# Changing an antibody Fv against a Bacteroidota carboxypeptidase regulatory-like domain-containing protein

Target sequence: MKKLVLLFVTAGILSQACERDLAFETLSITAPALEVQIEGVAQGTEYPKIDGATVEVLNSAGQSLATATTDAKGRVLFTGEQLKEKGVFTVMAQKDALSGEGTTPYLLLNDGVTLFTLTIQ

Starting Fv, heavy and light variable domains: VH: QVQLQQSGAELVRPGTSVKMSCKAAGYDFAKRYLGWIKQRPGHGLEWIGDILAALNIINYNEKFKVKATLTADTSSVTAYMQLSSLTSEDSAIYYCTRIQFKSFAYWGQGTLVTVSA VL: DIVMTQSPSSLAMSVGQKVTLSCKSSQSLFDEDSKLNVLAWYQQKPGQSPKMLVYFASARGSGVPDRFIGSGSGTDFTLTISSVQAEDLADYFCQQSFSTPYTFGAGTKLELK

Folding the sequences together gives this model.
Amino acid sequence: MKKLVLLFVTAGILSQACERDLAFETLSITAPALEVQIEGVAQGTEYPKIDGATVEVLNSAGQSLATATTDAKGRVLFTGEQLKEKGVFTVMAQKDALSGEGTTPYLLLNDGVTLFTLTIQ
Amino acid sequence: QVQLQQSGAELVRPGTSVKMSCKAAGYDFAKRYLGWIKQRPGHGLEWIGDILAALNIINYNEKFKVKATLTADTSSVTAYMQLSSLTSEDSAIYYCTRIQFKSFAYWGQGTLVTVSA
Amino acid sequence: DIVMTQSPSSLAMSVGQKVTLSCKSSQSLFDEDSKLNVLAWYQQKPGQSPKMLVYFASARGSGVPDRFIGSGSGTDFTLTISSVQAEDLADYFCQQSFSTPYTFGAGTKLELK
């Protein structure tokens, strides 16, 4: 997990308290909040993980917040900073002729990483 | 299935206005950008602008900001474009398009506008 | 405005031949946030609306045959048709959505012998 810490050089106790509060809020915002797993239709007993799929996350109003490509494990991470505000999000994905769209559960963006699996077909 | 059905061809005189429509189906119309493209022989394809109805966000190509007015009606699931102060340079085919992945993924059949004295 | 330059302006090819179309942009189309190049390719057959073939430089659109291959990055992009078919007679346009105003190339006309 990548952490961003803001440090201020100020008077003793106030400096540490301010530093800790800012670091907590910054870490919550920049930390991963949503991990998207893209899978294909089952091949036997396995669901293939789709490498190189295009994934786009939209807010509830339809504005595009972030776009990325899945890795070799078929996964991509989005941070709270990318998603901007808590809520539900639309996840769209495509690889060649395969596509899919789904809605996340309500995300708080500051309480860890939610795994969201989307099947494209 | 995404469908964009545009209004019929227009034959109009210079100095007048025309308003064309694009009726959408098969997707969440209000929450996806709908764009407009001009195609004139010898001048290629030009992006006019786009609209996100849910937030009433309208983006214009500066070249068309005075010429074109984009609106949308979510109750009728229809986008509109009005062209004002028509000249012969406005004679073209105009397409509506649904934008996805920052590209023009789906296209209407086009509306031919002919401006003739 | 980003200028999109396509070459050649036209060409004639036989069925089964490999075709490579060039598109060059006056500025880089690489988006640092997504790590994607915001470049699309469209096919327009006579009397028809354009159809998207490729988006983000190399991602194939839904229902697009795998003989259509987009590649390139930064300012230099290509569309390759690995084995041209009779139905590929069309105009081909590249288009950038990296910055407004979004702009198109002048097109390449593909004719079949």
């Amino acid at each position: 997990m990548k952490k961003l810490v803001l440090l201020f050089v100020t008077a003793g106790i106030l400096s540490q308290a301010c530093e800790r509060d800012l670091a907590f809020e910054t870490l919550s915002i920049t930390a991963p909040a949503l991990e998207v797993q893209i899978e294909g239709v089952a091949q036997g007993t396995e669901y293939p993980k789709i490498d190189g799929a295009t994934v786009e996350v939209l807010n509830s109003a339809g504005q595009s917040l972030a776009t990325a490509t899945t890795d070799a494990k078929g996964r991509v991470l989005f941070t709270g900073e990318q998603l901007k505000e808590k809520g539900v999000f639309t996840v769209m994905a495509q690889k060649d002729a395969l596509s899919g769209e789904g809605t996340t559960p309500y995300l708080l963006l500051n309480d860890g990483v939610t795994l969201f699996t989307l099947t494209i077909q | 299935q995404v469908q964009l059905q545009q209004s019929g061809a227009e034959l109009v005189r210079p100095g007048t206005s025309v308003k064309m429509s694009c009726k959408a189906a098969g997707y969440d119309f209000a929450k996806r950008y709908l764009g407009w493209i001009k195609q004139r022989p010898g001048h290629g394809l030009e992006w006019i602008g786009d609209i996100l109805a849910a937030l009433n966000i309208i983006n214009y190509n500066e070249k068309f900001k005075v010429k074109a007015t984009l609106t949308a009606d979510t109750s009728s699931v229809t986008a509109y474009m009005q062209l004002s102060s028509l000249t012969s340079e406005d004679s073209a085919i105009y397409y509506c398009t649904r934008i996805q992945f920052k590209s023009f993924a789906y296209w209407g059949q086009g509306t031919l506008v002919t401006v003739s004295a | 405005d980003i200028v999109m330059t396509q070459s050649p302006s036209s060409l004639a090819m036989s069925v089964g031949q490999k075709v490579t179309l060039s598109c060059k942009s006056s500025q880089s189309l690489f988006d640092e946030d997504s790590k994607l190049n915001v470049l699309a390719w469209y096919q327009q057959k006579p009397g028809q609306s354009p159809k998207m073939l490729v988006y983000f430089a190399s991602a194939r659109g839904s229902g697009v045959p795998d003989r259509f291959i987009g590649s390139g990055s930064g300012t230099d992009f290509t569309l390759t048709i690995s084995s041209v078919q009779a139905e590929d007679l069309a105009d081909y346009f590249c288009q950038q959505s990296f910055s407004t105003p979004y702009t198109f190339g002048a097109g390449t006309k593909l004719e079949l012998k």

The site on this bacterial protein spans strand residues from Thr54 to Leu58, Thr67 to Thr69 and Thr90 to Gln94, along with Glu101. Around them lie the Ser60 to Ser64 loop, the loop residues Asp96 and Ala97, and the helical Gln82. Antibody residues are marked heavy or light and numbered sequentially along each chain, not by an antibody scheme.

Nothing here has been assayed: every structure and every effect on binding is a model's prediction. The starting Fv is the current lead until a candidate improves on it.

## Heavy Leu52→Ile

Is predicted binding weaker or stronger with heavy Leu52→Ile?

Much weaker. Heavy Leu52, in CDR-H2, only grazes the target's Ala61 and Gln63, and with isoleucine the model cannot place the Fv reliably. Moving the branch closer to the backbone may disturb the loop in these surroundings, but there are no contacts to confirm that. The current lead stays.

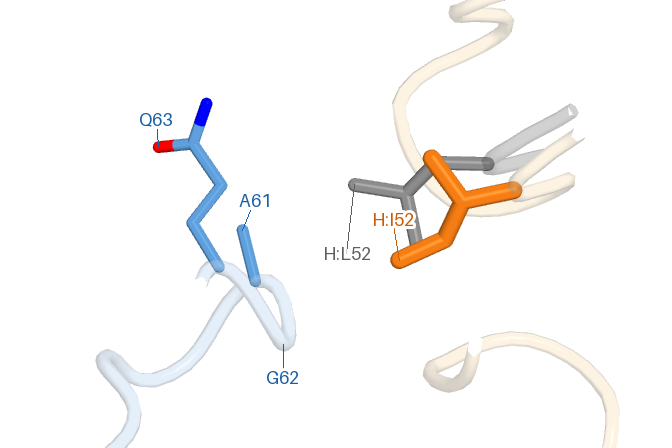
Heavy Leu52→Ile near target Ala61, Gly62 and Gln63, with the old side chain gray, the new one orange and the target's residues blue. Only one of the repeated predictions is pictured each time, with dashes for its possible hydrogen bonds; some don't hold up in repeat predictions, and the text doesn't count them.

## Heavy Ile57→Leu

Is the heavy Ile57→Leu candidate predicted to be a poorer binder than the current lead?

No, the model makes it a better one. This CDR-H2 position brushes the target's Gln63 with either side chain. The difference appears nearby, where heavy Leu52 now rests against Gln63, so the benefit may come indirectly from how the loop settles. The change is carried forward.

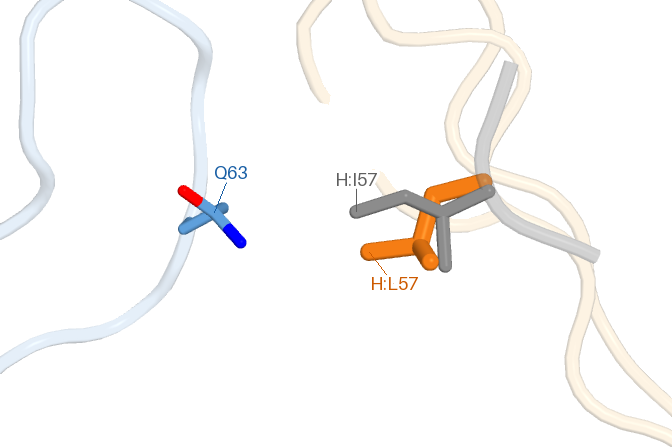
Heavy Ile57→Leu beside target Gln63.

## Heavy Leu52→Ile, with heavy Leu57 in place

Suppose I am deciding whether to order heavy Leu52→Ile on this background. Should I expect better or worse binding?

Worse; predicted binding drops sharply. Heavy Leu52 lies against the target's Gly62 and Gln63, whereas isoleucine keeps only Gly62. Light Leu36 picks up target Thr67, evidently without compensating. Losing Gln63 may be part of the cost, and the current lead keeps its leucine.

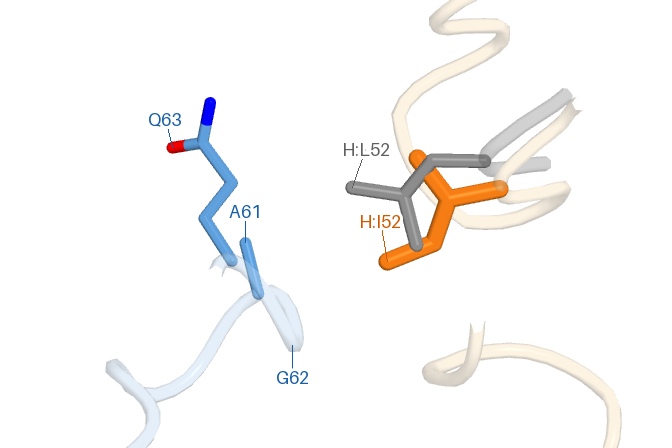
Heavy Leu52→Ile with target Ala61, Gly62 and Gln63.

## Heavy Leu55→Glu

Weaker or stronger, by prediction: the Fv with heavy Leu55→Glu?

Weaker. Here heavy Leu55, in CDR-H2, covers both Ala61 and Gln63 of the target. Glutamate holds only Ala61 and forms no salt bridge, although heavy Leu57 moves onto Gln63. While leucine serves both residues, replacing it probably sacrifices useful packing. The change is not kept.

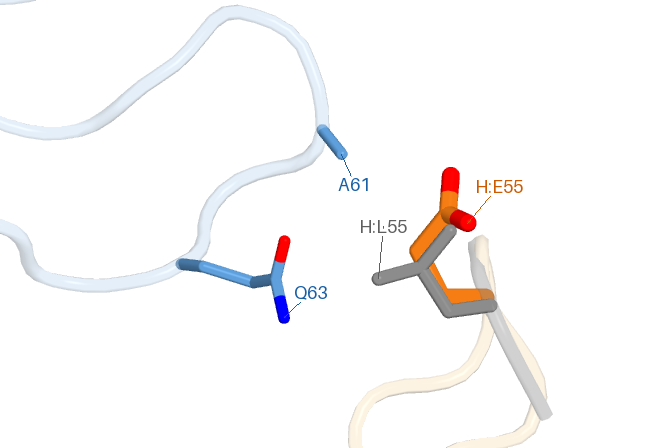
Heavy Leu55→Glu next to target Ala61 and Gln63.

## Heavy Asp28→Asn + heavy Tyr33→Thr + heavy Leu52→Ile + light Ser62→Val

Does the model make heavy Asp28→Asn + heavy Tyr33→Thr + heavy Leu52→Ile + light Ser62→Val a poorer binder than the current lead?

No, it predicts a better binder, and all four changes are carried forward. In CDR-H1, heavy position 28 has no lasting target contact before or after. Heavy Tyr33 skims the target's Gly62 and Gln63, and the smaller threonine skims only Gly62. Heavy Ile52 gives up Gly62 but this time holds Gln63. In CDR-L2, light Ser62 is only loosely near target Gln94, Asp96 and Ala97, while the more hydrophobic valine sits against Gln94.

Elsewhere, heavy Leu57 gains target Gln63, heavy Phe101 gains target Val55 and light Leu36 gains target Ala68. Removing the bulky tyrosine might make room for the isoleucine that fares badly alone, but no single change can be given the credit.

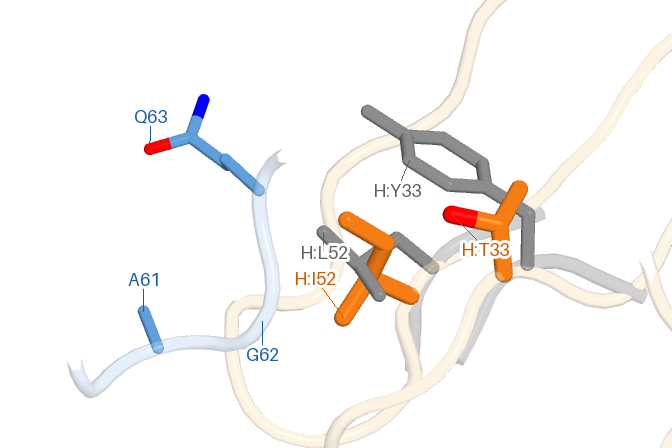
Heavy Leu52→Ile and heavy Tyr33→Thr by target Ala61, Gly62 and Gln63.

## Light Leu36→Gln

If I order light Leu36→Gln, is it expected to bind better or worse than the current lead?

Far worse, the model says. Light Leu36, in CDR-L1, lies across the target's Thr67 and Ala68. Glutamine trades both for a hydrogen bond to target Thr69. An exposed hydrogen bond competes with water, so it probably repays little of the lost nonpolar contact. Leucine stays.

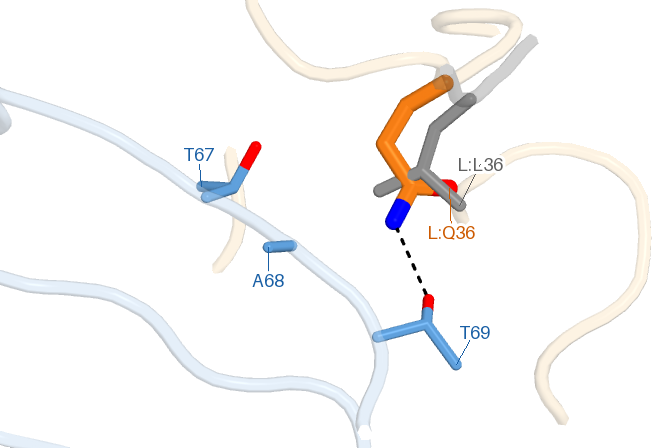
Light Leu36→Gln with target Thr67, Ala68 and Thr69.

## Light Ser34→Thr

Does light Ser34→Thr weaken or strengthen predicted binding?

It weakens it greatly. Light Ser34, also in CDR-L1, fits against the target's Thr67, which threonine hardly reaches. The extra methyl group may prevent a close approach, though one loosened contact does not fully explain so large a drop. The current lead keeps serine.

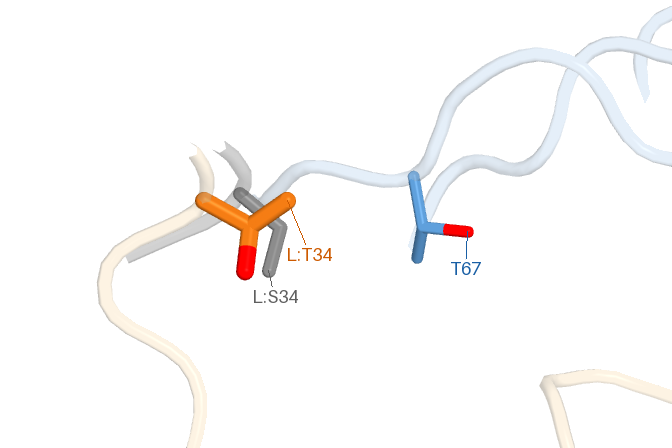
Light Ser34→Thr beside target Thr67.

## Light Tyr55→Trp

Is light Tyr55→Trp a poorer binder than the current lead in the model?

Yes, a much poorer one. The framework residue light Tyr55 leans on the target's Thr54 and Gln94 and hydrogen-bonds to Gln94. Tryptophan still touches Gln94, but its hydrogen bond goes to Thr54, where the packing is lost. A backbone hydrogen bond between light Arg60 and target Gln94 also disappears. Tyrosine's ring and hydroxyl seem matched to this spot, and it is retained.

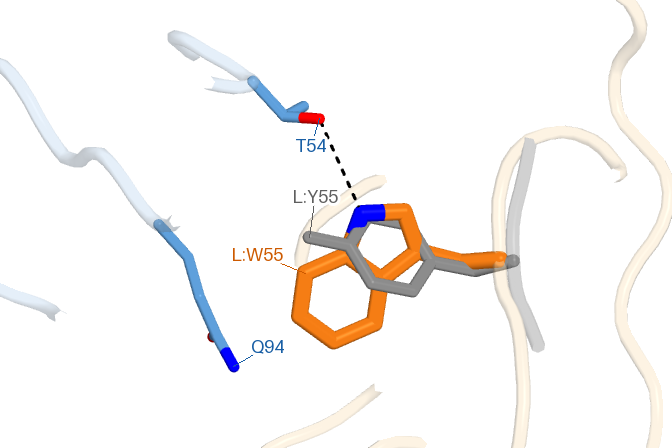
Light Tyr55→Trp with target Thr54 and Gln94.

## Heavy Arg32→Thr

I am weighing an order for heavy Arg32→Thr. Does predicted binding get better or worse?

Worse, by a wide margin. Heavy Arg32, in CDR-H1, lies along the target's Leu58 and forms a salt bridge with its Glu101. Threonine is short and uncharged and makes no stable contact, which probably accounts for the loss. Heavy Ala54 gains target Ala61, but light Leu36 slips off target Ala68. Arginine stays.

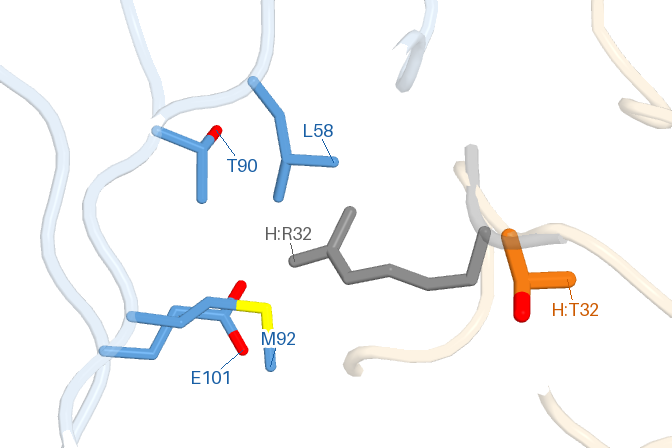
Heavy Arg32→Thr near target Leu58, Thr90, Met92 and Glu101.

## Heavy Gln100→Phe

Weaker or stronger in the model: the Fv with heavy Gln100→Phe?

Much weaker. Heavy Gln100, in CDR-H3, rests on the target's Met92. An aromatic ring can be a good partner for methionine, yet this candidate yields no dependable binding pose. The rigid ring may not fit where flexible glutamine does, although no contacts are available to show it. The change is dropped.

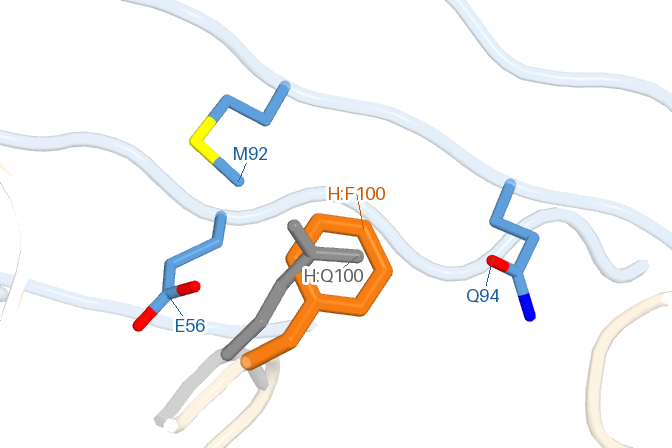
Heavy Gln100→Phe near target Glu56, Met92 and Gln94.

## Light Asp33→Gln

Is the light Asp33→Gln candidate computed to bind more poorly than the current lead?

No, it is about equivalent. Both side chains at this CDR-L1 position just brush the target's Gln82, so the charge probably matters little. A new hydrogen bond from light Tyr55 to target Thr54 brings no clear gain. The current lead is unchanged.

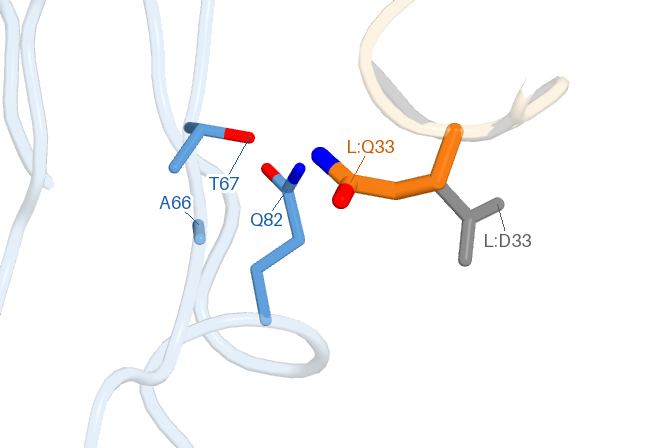
Light Asp33→Gln near target Ala66, Thr67 and Gln82.

## Light Ser34→Asn

Before ordering light Ser34→Asn, should I expect it to bind better or worse?

Worse; predicted binding falls. Asparagine keeps serine's contact with the target's Thr67 and adds a hydrogen bond to that residue's backbone, but heavy Lys31 loses its contact with target Ala61. A larger residue here may nudge the whole Fv. Both replacements at light position 34 are bigger than serine and both do worse, so serine stays.

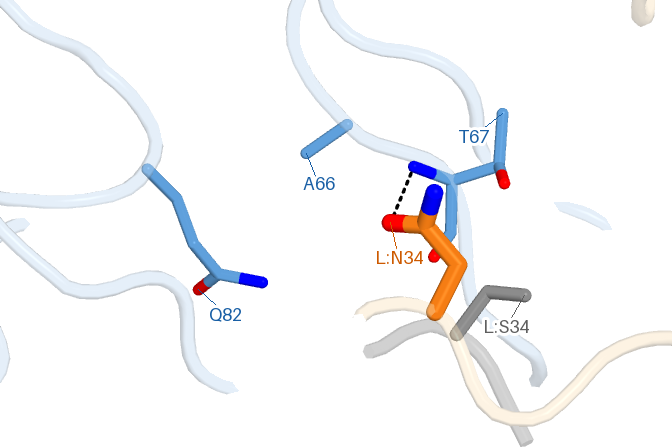
Light Ser34→Asn with target Ala66, Thr67 and Gln82.

## Heavy Leu55→Glu, with heavy Thr33 and Ile52 in place

On this background, is predicted binding weaker or stronger with heavy Leu55→Glu?

Stronger, and the change is carried forward. Heavy Leu55 now touches only the target's Ala61, which glutamate also reaches, so there is no Gln63 contact to forfeit. Heavy Ile52 gains target Gly62, while heavy Lys31 loses target Ala61 and the backbone hydrogen bond between light Arg60 and target Gln94 goes. These mixed shifts do not clearly explain the gain. A charged side chain may suit the position once less of it lies against the target.

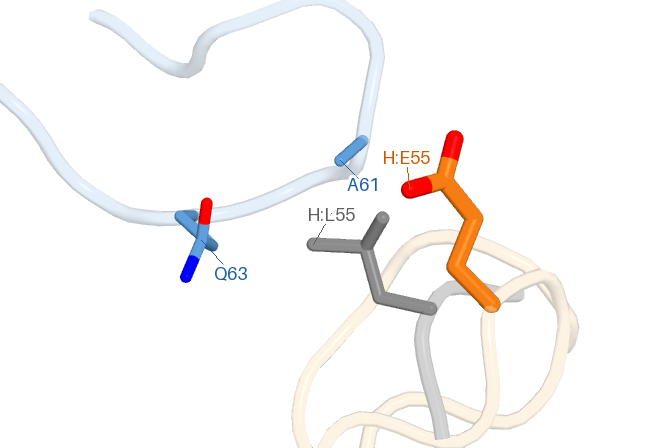
Heavy Leu55→Glu beside target Ala61 and Gln63.

## Heavy Leu57→Ile

Is heavy Leu57→Ile predicted to be a poorer binder than the current lead?

No, a comparable one. Both isomers sit against the target's Gln63. The earlier advantage of leucine therefore seems to depend on its surroundings. With nothing gained by reverting, heavy Leu57 remains.

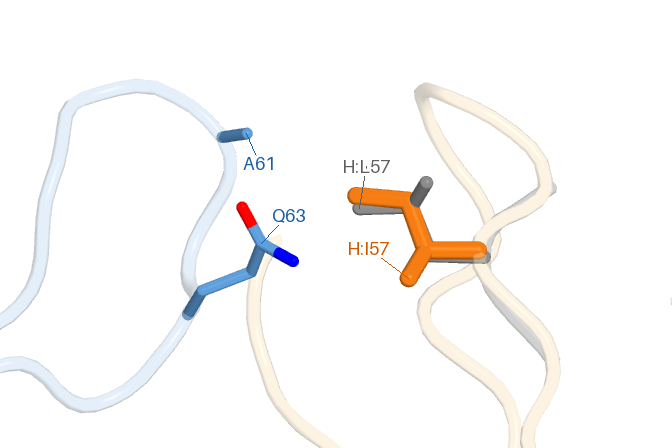
Heavy Leu57→Ile near target Ala61 and Gln63.

## Heavy Ile52→Thr + light Leu36→Met + light Phe56→Arg + light Arg60→Thr

Would an order of heavy Ile52→Thr + light Leu36→Met + light Phe56→Arg + light Arg60→Thr get me better or worse predicted binding?

Far worse. In the current lead, heavy Ile52 covers the target's Gly62 and Gln63, and light Leu36 covers its Thr67 and Ala68. In CDR-L2, light Phe56 spans target Thr54 and Thr67, while light Arg60 only skirts target Gln94 and Asp96. The candidate has no trustworthy pose. Altering three hydrophobic contacts at once, two of them to polar or charged residues, is a plausible cause, but the blame cannot be divided. None of the changes is kept.

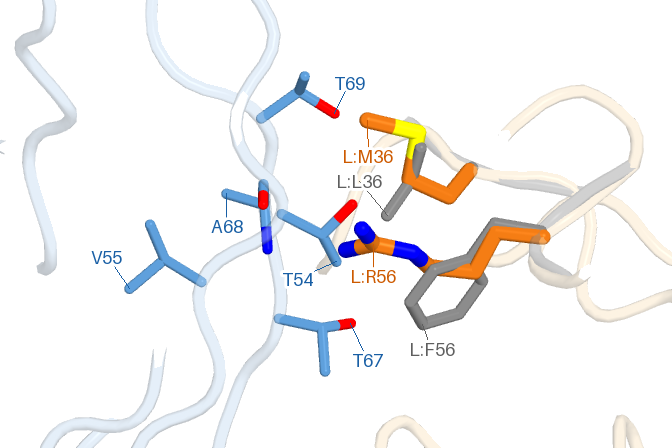
Light Phe56→Arg and light Leu36→Met, laid onto the earlier design's pose, with target Thr54, Val55, Thr67, Ala68 and Thr69.

## Heavy Lys31→Tyr + heavy Leu57→Val + heavy Phe101→Ile + light Tyr55→His

Weaker or stronger, as modelled: heavy Lys31→Tyr + heavy Leu57→Val + heavy Phe101→Ile + light Tyr55→His?

Much weaker. In CDR-H1, heavy Tyr31 exchanges lysine's hydrogen bond to the backbone of target Ser60 for contact with target Ala61. Heavy Val57 still meets target Gln63. In CDR-H3, heavy Ile101 keeps the backbone hydrogen bond to target Glu56 and the packing on Glu56, Met92 and Ala93, but lacks phenylalanine's reach to Thr54, Val55 and Gln94. Light His55 hydrogen-bonds to target Thr54 and gives up tyrosine's packing and its bond to Gln94.

Heavy Arg98 gains a salt bridge to target Glu101, heavy Lys102 meets target Thr67 and light Val62 meets target Ala97, but light Ser34 and Leu36 both leave Thr67. Thinner coverage of the strands may explain the drop, though no change is tested alone. The current lead stands.

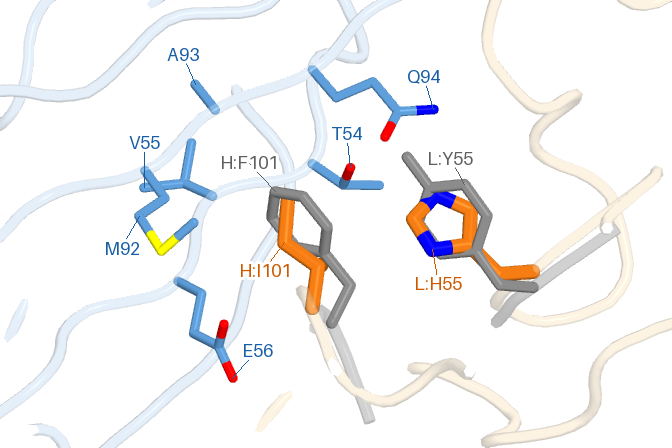
Heavy Phe101→Ile and light Tyr55→His with target Thr54, Val55, Glu56, Met92, Ala93 and Gln94.

## Which design comes out best?

It is the one carrying heavy Asp28→Asn + heavy Tyr33→Thr + heavy Leu52→Ile + heavy Leu55→Glu + heavy Ile57→Leu + light Ser62→Val. It is predicted to bind far better than the starting Fv, and its interface is modelled with confidence.

Its sequence: VH: QVQLQQSGAELVRPGTSVKMSCKAAGYNFAKRTLGWIKQRPGHGLEWIGDIIAAENLINYNEKFKVKATLTADTSSVTAYMQLSSLTSEDSAIYYCTRIQFKSFAYWGQGTLVTVSA VL: DIVMTQSPSSLAMSVGQKVTLSCKSSQSLFDEDSKLNVLAWYQQKPGQSPKMLVYFASARGVGVPDRFIGSGSGTDFTLTISSVQAEDLADYFCQQSFSTPYTFGAGTKLELK

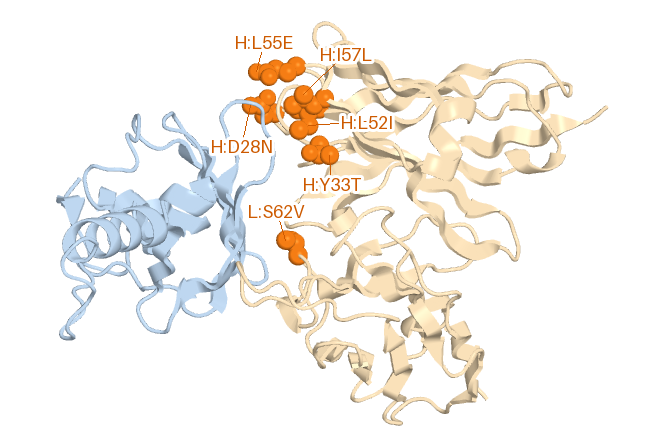
The whole final complex, with the target pale blue, the Fv pale orange and the side chains that differ from the start as orange spheres.

## What does this target want from a binder?

The predictions favor broad aromatic cover on the strands. Heavy Phe101 spans the target's Thr54 to Glu56 and Met92 to Gln94, and light Phe56 bridges its Thr54 and Thr67, though both are changed only in combination. Light Tyr55 supplies a ring and a hydrogen bond for target Gln94, with light Val62 alongside.

They also favor a long, positive heavy Arg32 for target Glu101, Leu58 and Met92, and a slim heavy Gln100 on Met92. Around target Thr67 and Ala68, the preference is for a small light Ser34 and a hydrophobic light Leu36. At the target's Ser60 to Gln63 loop, the best design has a hydrogen bond from heavy Lys31, aliphatic side chains at heavy 52 and 57, and heavy Glu55 on Ala61.

The predictions argue against enlarging light Ser34, light Tyr55 or heavy Gln100, removing the salt bridge of heavy Arg32, or trading close packing for a lone hydrogen bond. CDR-H2 changes are best judged in context, since the same change can fare differently once its neighbors have changed.